# Antibody variants against a Flavobacterium lipocalin-like protein

The target is a lipocalin-like domain-containing protein from Flavobacterium.

Target sequence (residues carry no prefix): MKKIVIVFCILILTASCKSQNEDFTLIGKWKPIESTGSNGANKFTTKIEDGNEITFEKNNIVIDHLNNKGKYEFTGDSLHLVFDKEEFYYFCRTDKRNAKKMSLDPVNAEYQFICDEGCSTIYKKTE

Starting antibody Fv (heavy chain H: and light chain L:, each numbered sequentially): VH: QVQLVQSGAEVKKPGASVKVSCKAFGYTFTTYYIHWVRQAPGQGLEWVGWINPNSGDTNYAQKFQGRVTMTRDTSISTAYMELSRLRSDDTAVYYCARSEPIYEKFDIWGQGTMVTVSS VL: DIQMTQSPSSVSASVGDRVTIACRASESIDRNLNWYQQRPGKAPQLLIYATGYRGSGVPSRFSGSGSGTDFTLTINSLQPEDFATYYCQQDESDPYTFGGGTKLEIK

Here is the predicted structure of the unmutated complex.
């Protein structure tokens, strides 16, 4: 029983965002380093030098750069954050060969695209 | 001006090897993966493998294991694919393409290199 | 390996028509599905990535949808330059397999 519970907990932690050949976990501190967007004519990639860090902790606790605490749900590639009365929905896509990089792409509450040409924020894990 | 420029067409006999080059322009070569994809005449696209130019790590489709070697020279921003023990069914256009680390879309392709294997 | 099945293998259509092309994965790939257009004698060009994001410079008449195993490329109001071969491709896991292609011909 205890071995099965440990395996189950490990699987939950490692299965939160799909990763090939890497031990990805959302748990940790992440710094945004790049954002991608479009003005309808051109696609832009912009470096982020003073980006707001975000921390994901066990027990589904998320902490923003101002130390506001929220809750998160992470199932497959779908991430839902709840801070006070604010809610955010993302697709989370990992770098399959670097467990310290991920993309968060905003979607609506039905997990439908809200950007036709992509709008991604790339995060690097700092701790 | 982001582009990938490949070496010219090759004619080889069965049993020989071919080495195709792919030179990158207009971006930081080591930050994107280089994939190789081939297309036999009148056929679809077949993925051969990738190389990470930063680390030199590679991964090949099982079909090509033992016959393909992918390398790079970061000093000249160039990737290479060498295919050995050529057979007539290796006749194809060989493309290089880059991908972002997270979204593995092939947003820039080389012009292709025709490799003809004939006796 | 994840097998990708495209249908139909070819379609004839007229300028102004709406065409859909299907792509099915042998196992779930979430939204990790890309579409490419290839004109005769040319390299493929990125059309759609992540199931529904248009590539740079791709006209709005192209759209993609789906998730899991079933995906669709839709072309609204076909233009003369759209007559080409279309490939889907999964980027969920190595090897990054392609569909067999769909040739779109002018009627």
């Amino acid at each position: 029983m205890k071995k099965i519970v440990i395996v189950f907990c490990i699987l939950i932690l490692t299965a939160s965002c799909k990763s090939q050949n890497e031990d990805f976990t959302l748990i940790g501190k992440w710094k945004p380093i790049e954002s991608t967007g479009s003005n309808g004519a051109n696609k832009f990639t912009t470096k982020i030098e003073d980006g707001n860090e975000i921390t994901f902790e066990k027990n589904n606790i998320v902490i923003d750069h101002l130390n506001n605490k929220g809750k998160y749900e992470f199932t497959g590639d779908s991430l839902h954050l709840v801070f006070d009365k604010e809610e955010f929905y993302y697709f989370c896509r990992t770098d399959k060969r670097n467990a310290k990089k991920m993309s968060l792409d905003p979607v609506n509450a039905e997990y439908q695209f809200i950007c036709d040409e992509g709008c991604s924020t790339i995060y690097k894990k700092t701790e | 001006q982001v582009q990938l420029v490949q070496s010219g067409a090759e004619v080889k006999k069965p049993g020989a090897s071919v080495k195709v080059s792919c030179k990158a322009f207009g971006y930081t070569f080591t930050t994107y993966y280089i994939h190789w994809v081939r297309q036999a005449p009148g056929q679809g696209l077949e993925w051969v493998g990738w190389i990470n130019p930063n680390s030199g790590d590679t991964n090949y489709a099982q079909k090509f294991q033992g016959r393909v070697t992918m390398t790079r020279d970061t000093s000249i921003s160039t990737a290479y694919m060498e295919l050995s023990r050529l057979r007539s069914d290796d006749t194809a256009v060989y493309y290089c393409a880059r991908s972002e680390p997270i979204y593995e879309k092939f947003d820039i392709w080389g012009q292709g290199t025709m490799v003809t294997v004939s006796s | 390996d994840i097998q990708m099945t495209q249908s139909p293998s070819s379609v004839s259509a007229s300028v102004g028509d709406r065409v859909t092309i299907a792509c099915r994965a042998s196992e779930s790939i979430d939204r990790n599905l890309n579409w490419y257009q290839q004109r005769p004698g040319k390299a493929p060009q990125l059309l759609i990535y992540a199931t529904g994001y248009r590539g740079s410079g791709v006209p709005s008449r192209f759209s993609g949808s789906g998730s899991g195993t079933d995906f669709t490329l839709t072309i609204n109001s076909l233009q003369p330059e759209d007559f080409a071969t279309y490939y889907c491709q999964q980027d969920e896991s190595d090897p990054y397999t392609f569909g067999g292609g769909t040739k779109l011909e002018i009627k």

All structures and effects described here are computed rather than measured, and real binding may differ.

## Tyrosines in CDR-L2, CDR-L3 and CDR-H3

What does L:Tyr53Phe do in CDR-L2?

The modelled interaction gets much weaker. L:Tyr53 hydrogen-bonds to the target's Asp105 and lies against Phe113, Cys115, Glu117 and Gly118, whereas the variant has no reliable predicted position on the target. Phenylalanine lacks only the hydroxyl, which suggests that the bond to Asp105 matters greatly. The starting design remains the current lead.

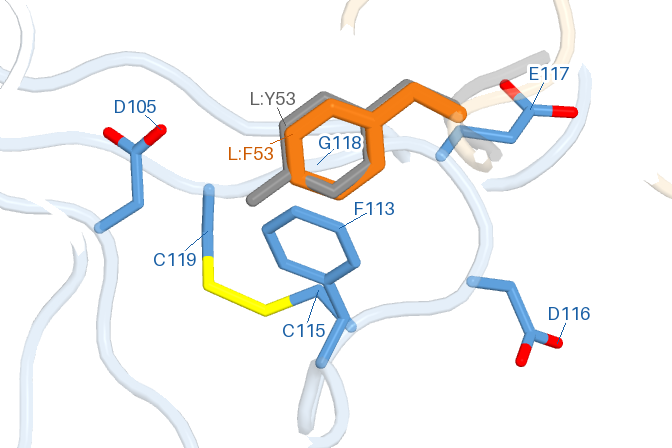
L:Tyr53Phe, with the old side chain in gray, the new one in orange and target residues, including Asp105, Phe113 and Glu117, in blue. Dashes in these pictures mark polar contacts in a single prediction; the description keeps to bonds found in a majority of the models.

How does L:Glu92Tyr/L:Tyr96Phe fare in CDR-L3?

The pair is predicted to stabilize the complex, and both substitutions enter the current lead. L:Glu92 only brushes Gln20 and Lys96, while L:Tyr92 rests against Gln20. L:Phe96 gives up the tyrosine's hydrogen bond to Arg97 and just grazes Lys96 and Arg97. Elsewhere, H:Ile102 gains a backbone hydrogen bond to Lys96. The gains may outweigh the lost bond, but this step cannot credit either substitution alone.

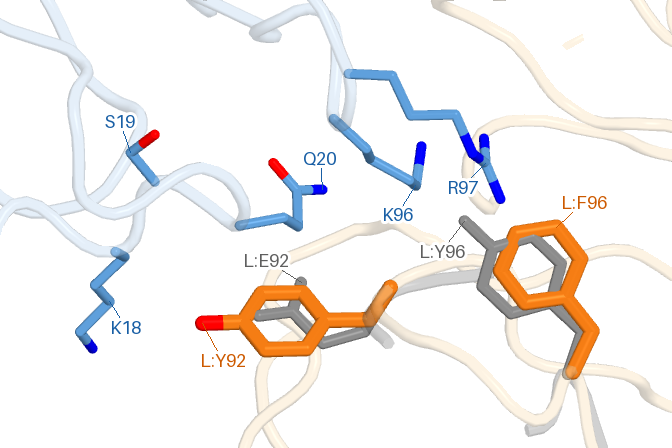
L:Glu92Tyr/L:Tyr96Phe near the target's Gln20, Lys96 and Arg97.

What follows from H:Tyr103Lys in CDR-H3?

A large destabilization is predicted, so the tyrosine stays. H:Tyr103 sits against Arg93 and Ser103 and hydrogen-bonds to Ser103 and Asp105; with lysine, no dependable binding arrangement emerges. Lysine could in principle pair with Asp105, but losing the ring and bringing a positive charge near Arg93 probably cost more.

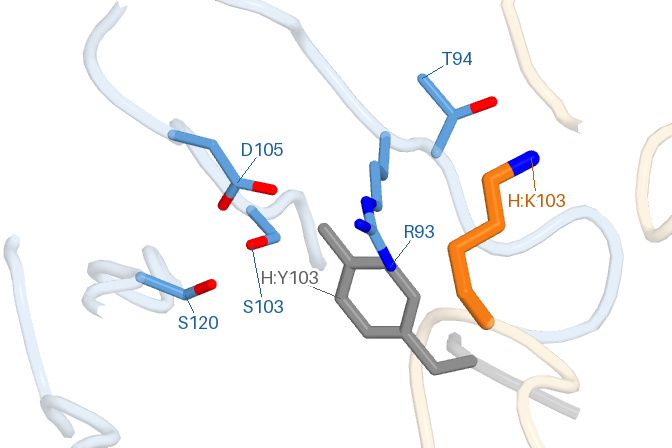
H:Tyr103Lys with the target's Arg93, Ser103 and Asp105.

## CDR-H3, CDR-L1 and the light-chain framework

What happens with H:Pro101Asp/L:Asp30Leu?

Together they make the modelled interaction far weaker, and the pair is set aside. In the current lead, H:Pro101 of CDR-H3 lightly touches Asp95 and Lys96, and L:Asp30 of CDR-L1 lies against the like-charged Asp77. The variant cannot be placed with confidence. Replacing proline might loosen CDR-H3 or put an unwelcome acid near Asp95, though this step does not separate the two substitutions.

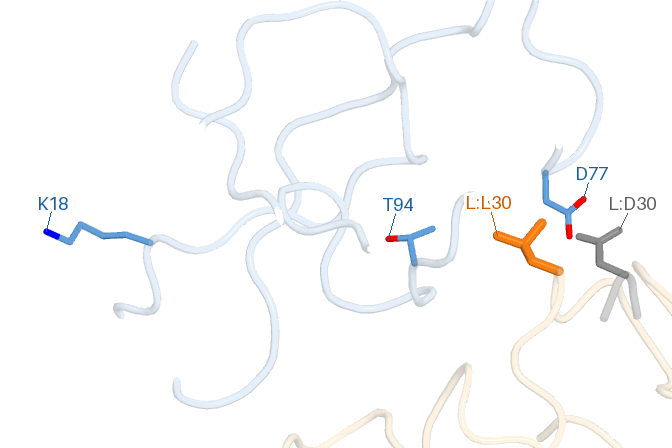
The L:Asp30Leu half of the pair, with the target's Lys18, Asp77 and Thr94.

How does the framework substitution L:Tyr49Gly affect the complex?

It is predicted to destabilize it severely, leaving the current lead unchanged. Although outside the CDRs, L:Tyr49 hydrogen-bonds to Lys43 and to the backbone of Glu117. Glycine has no side chain to make either bond, which may be why the variant finds no well-defined position.

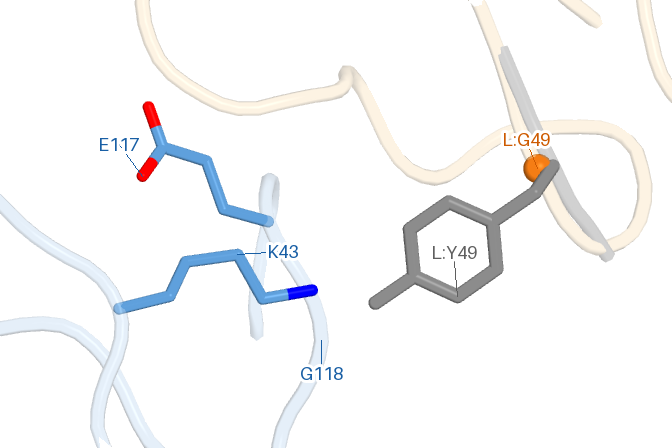
L:Tyr49Gly laid onto the earlier design's pose, beside the target's Lys43, Glu117 and Gly118.

## Light-chain contacts near Lys96 and Phe113

What is the effect of L:Tyr92Thr in CDR-L3?

The modelled interaction gets weaker, and L:Tyr92 is kept. Tyrosine leans on Gln20, whereas threonine makes only a glancing contact with Lys96. The shorter side chain may simply cover less of the target's surface.

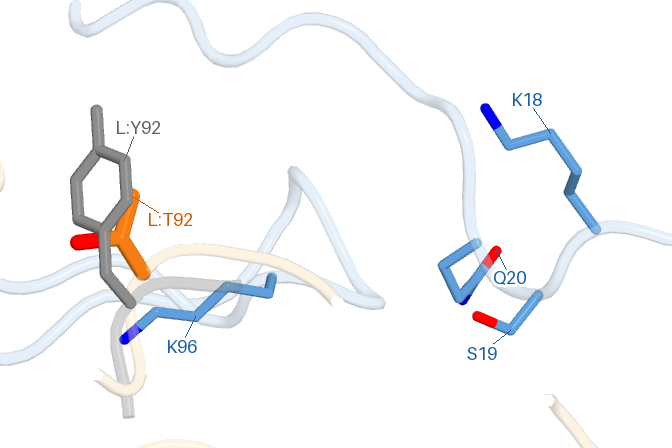
L:Tyr92Thr near the target's Gln20 and Lys96.

And L:Gly52Val in CDR-L2?

The prediction is a much less stable complex, so valine is dropped. L:Gly52 skims Phe113 and Asp116, and the variant's placement is too uncertain to assign contacts. Such slight contacts do not explain so large a loss. One possibility is that valine, which branches right next to the backbone, fits this loop's shape poorly.

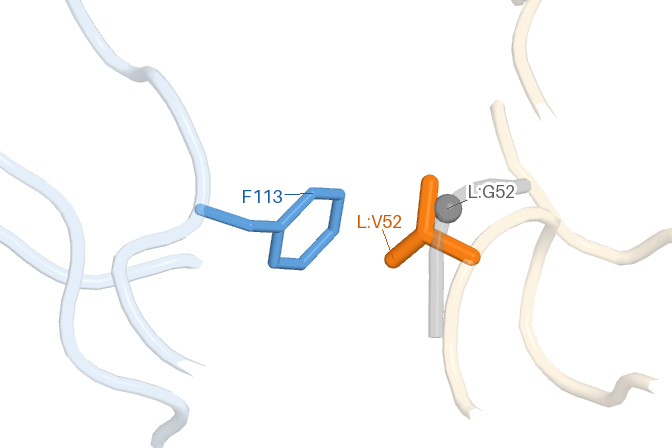
L:Gly52Val beside the target's Phe113.

## Around the target's Phe91 to Arg97 stretch

What comes of H:Trp50Glu/H:Ile102Phe?

This pair is predicted to destabilize the complex and is not carried forward. H:Trp50 of CDR-H2 lies against Arg97, while glutamate makes no lasting target contact despite its complementary charge. In CDR-H3, H:Phe102 retains isoleucine's contacts with Asp95, Met102, Ser103 and Ile122 and adds Thr94 and Lys101. However, it loses the packing against Arg93 and the backbone hydrogen bonds to Arg93 and Lys96.

H:Tyr103 also lets go of Ser103, and L:Asn32 no longer rests on Arg93. The bulkier ring may shift CDR-H3, but either substitution could account for the loss.

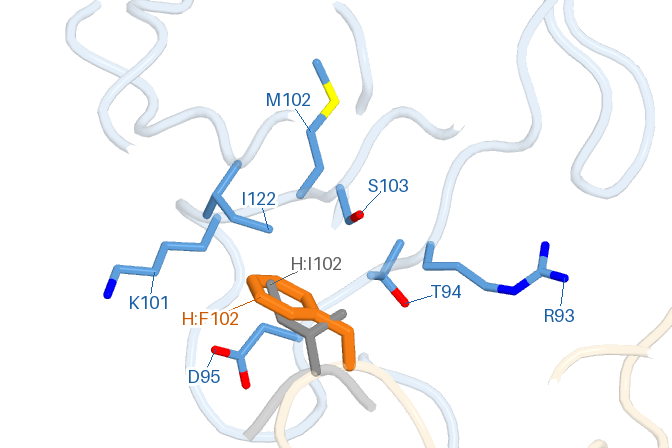
The H:Ile102Phe half of the pair, with the target's Arg93, Asp95, Met102, Ser103 and Ile122.

How does the design respond to L:Arg31Phe in CDR-L1?

Its modelled interaction weakens sharply, and the arginine stays. L:Arg31 forms a salt bridge with Asp77 and lies against Phe91; the variant yields no trustworthy arrangement. A phenyl ring might suit Phe91 but cannot pair with Asp77, so the positive charge is probably important.

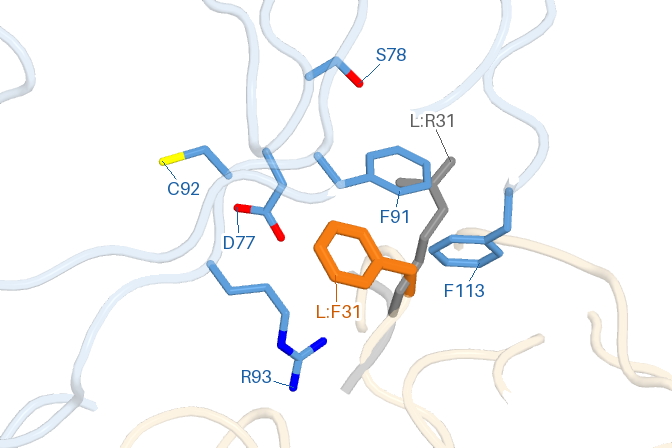
L:Arg31Phe with the target's Asp77, Phe91, Arg93 and Phe113.

## The light-chain loops facing Asp116, Lys96 and Asp77

What does L:Gly52Tyr do in CDR-L2?

The modelled interaction gets stronger, and this variant becomes the current lead. Where glycine hardly reaches the target, tyrosine covers Phe113, Cys115 and Asp116 and hydrogen-bonds to Asp116. L:Arg31 also gains contact with Phe113. Size alone is therefore unlikely to be valine's problem: tyrosine is larger, but carries its bulk farther from the backbone and ends in a polar group.

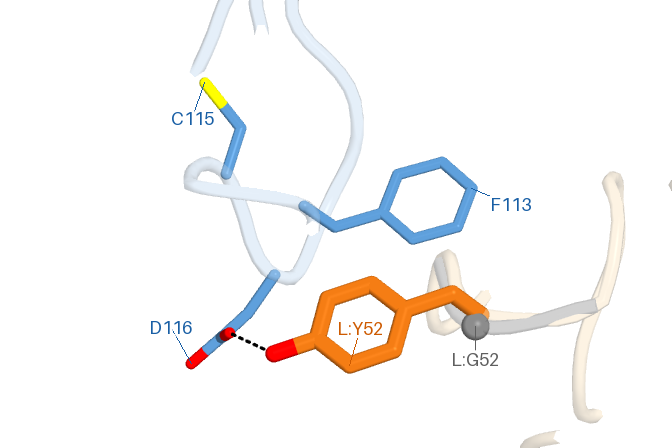
L:Gly52Tyr with the target's Phe113, Cys115 and Asp116.

What if L:Tyr92Glu puts the starting residue back in CDR-L3?

That is predicted to destabilize the complex, so tyrosine remains. The contacts do not explain this, since L:Glu92 makes a salt bridge with Lys96, which L:Tyr92 merely grazes in the current lead. Tyrosine thus ranks above both threonine and glutamate, and an added salt bridge does not guarantee a better design.

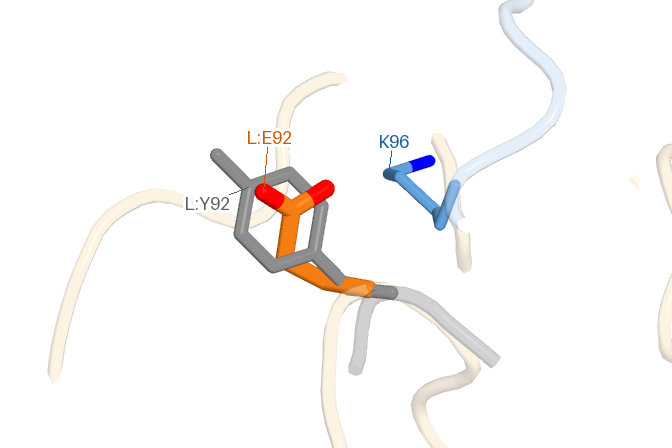
L:Tyr92Glu beside the target's Lys96.

How does L:Arg54Tyr fare in CDR-L2?

A far weaker modelled interaction results, and the current lead stands. L:Arg54 holds Asp116 through both a salt bridge and a backbone-to-backbone hydrogen bond. With tyrosine, the antibody has no convincing position on the target. Tyrosine could in principle keep the backbone bond, so the lost charge pair is the likelier cause.

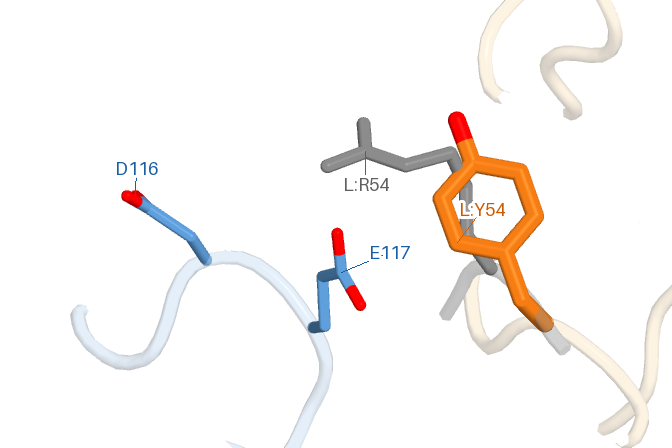
L:Arg54Tyr with the target's Asp116 and Glu117.

What happens with L:Arg31Asp/L:Tyr52Phe?

The pair is predicted to destabilize the complex greatly, and neither is kept. In the current lead, L:Arg31 pairs with Asp77 and touches Phe91 and Phe113, while L:Tyr52 lies over Phe113 and Cys115 and hydrogen-bonds to Asp116. The variant cannot be positioned reliably. Aspartate would face Asp77 with a like charge, and phenylalanine lacks the hydroxyl for Asp116. The L:Arg31Phe result suggests that losing arginine could suffice, so the hydroxyl's contribution remains unknown.

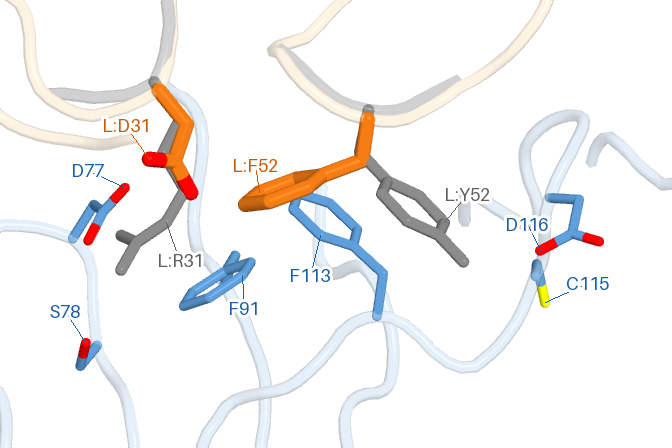
L:Arg31Asp/L:Tyr52Phe laid onto the earlier design's pose, with the target's Asp77, Phe91, Phe113 and Asp116.

What does L:Asp30Leu do on its own in CDR-L1?

It strengthens the modelled interaction and joins the current lead. L:Asp30 puts a negative charge beside Asp77, whereas neutral leucine settles against Gly76 and Asp77, probably relieving repulsion. H:Ile102 also picks up contact with Ser103. This points to H:Pro101Asp as the likely problem in the earlier pair, although that variant also lacks L:Tyr52.

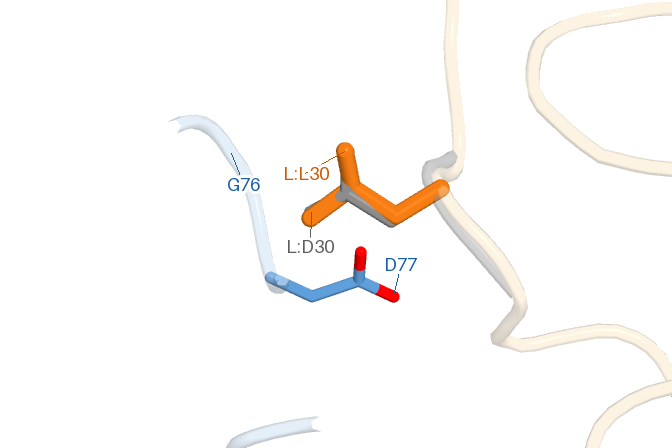
L:Asp30Leu with the target's Gly76 and Asp77.

## The interface as a whole

The best design of the series carries L:Asp30Leu/L:Gly52Tyr/L:Glu92Tyr/L:Tyr96Phe. Its modelled interaction is much stronger than that of the starting design, and its interface is predicted with confidence.

Its sequence: VH: QVQLVQSGAEVKKPGASVKVSCKAFGYTFTTYYIHWVRQAPGQGLEWVGWINPNSGDTNYAQKFQGRVTMTRDTSISTAYMELSRLRSDDTAVYYCARSEPIYEKFDIWGQGTMVTVSS VL: DIQMTQSPSSVSASVGDRVTIACRASESILRNLNWYQQRPGKAPQLLIYATYYRGSGVPSRFSGSGSGTDFTLTINSLQPEDFATYYCQQDYSDPFTFGGGTKLEIK

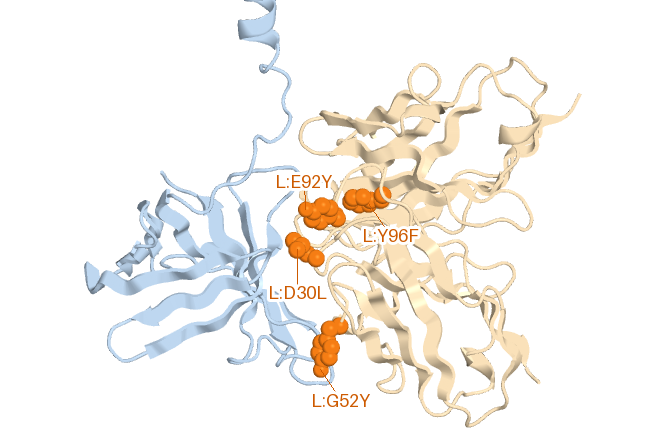
The whole final complex, with the target in pale blue, the antibody in pale orange and the side chains that differ from the start as orange spheres.

What does this target want from a binder?

The predictions favor arginines facing its acidic loops: L:Arg31 at Asp77, and L:Arg54 at Asp116 and Glu117. They also favor tyrosines whose hydroxyls can find partners: H:Tyr103 and L:Tyr53 at Asp105, L:Tyr49 at Lys43 and Glu117, and L:Tyr52 at Asp116. Neutral L:Leu30 is preferred beside Asp77, and L:Tyr92 is preferred for less clear reasons.

In the best model, the target's basic Arg93, Lys96 and Arg97 meet the acids L:Asp91, L:Asp94 and H:Glu104, with H:Tyr33, H:Trp50, H:Ile102 and L:Phe96 packed around them. None of these positions is varied alone, so their individual worth is less certain.

The predictions argue against an acid beside Asp77, replacing either arginine, or stripping the hydroxyl from L:Tyr53. They also disfavor glycine in place of L:Tyr49, valine at light-chain position 52, and lysine in place of H:Tyr103, next to the target's Arg93.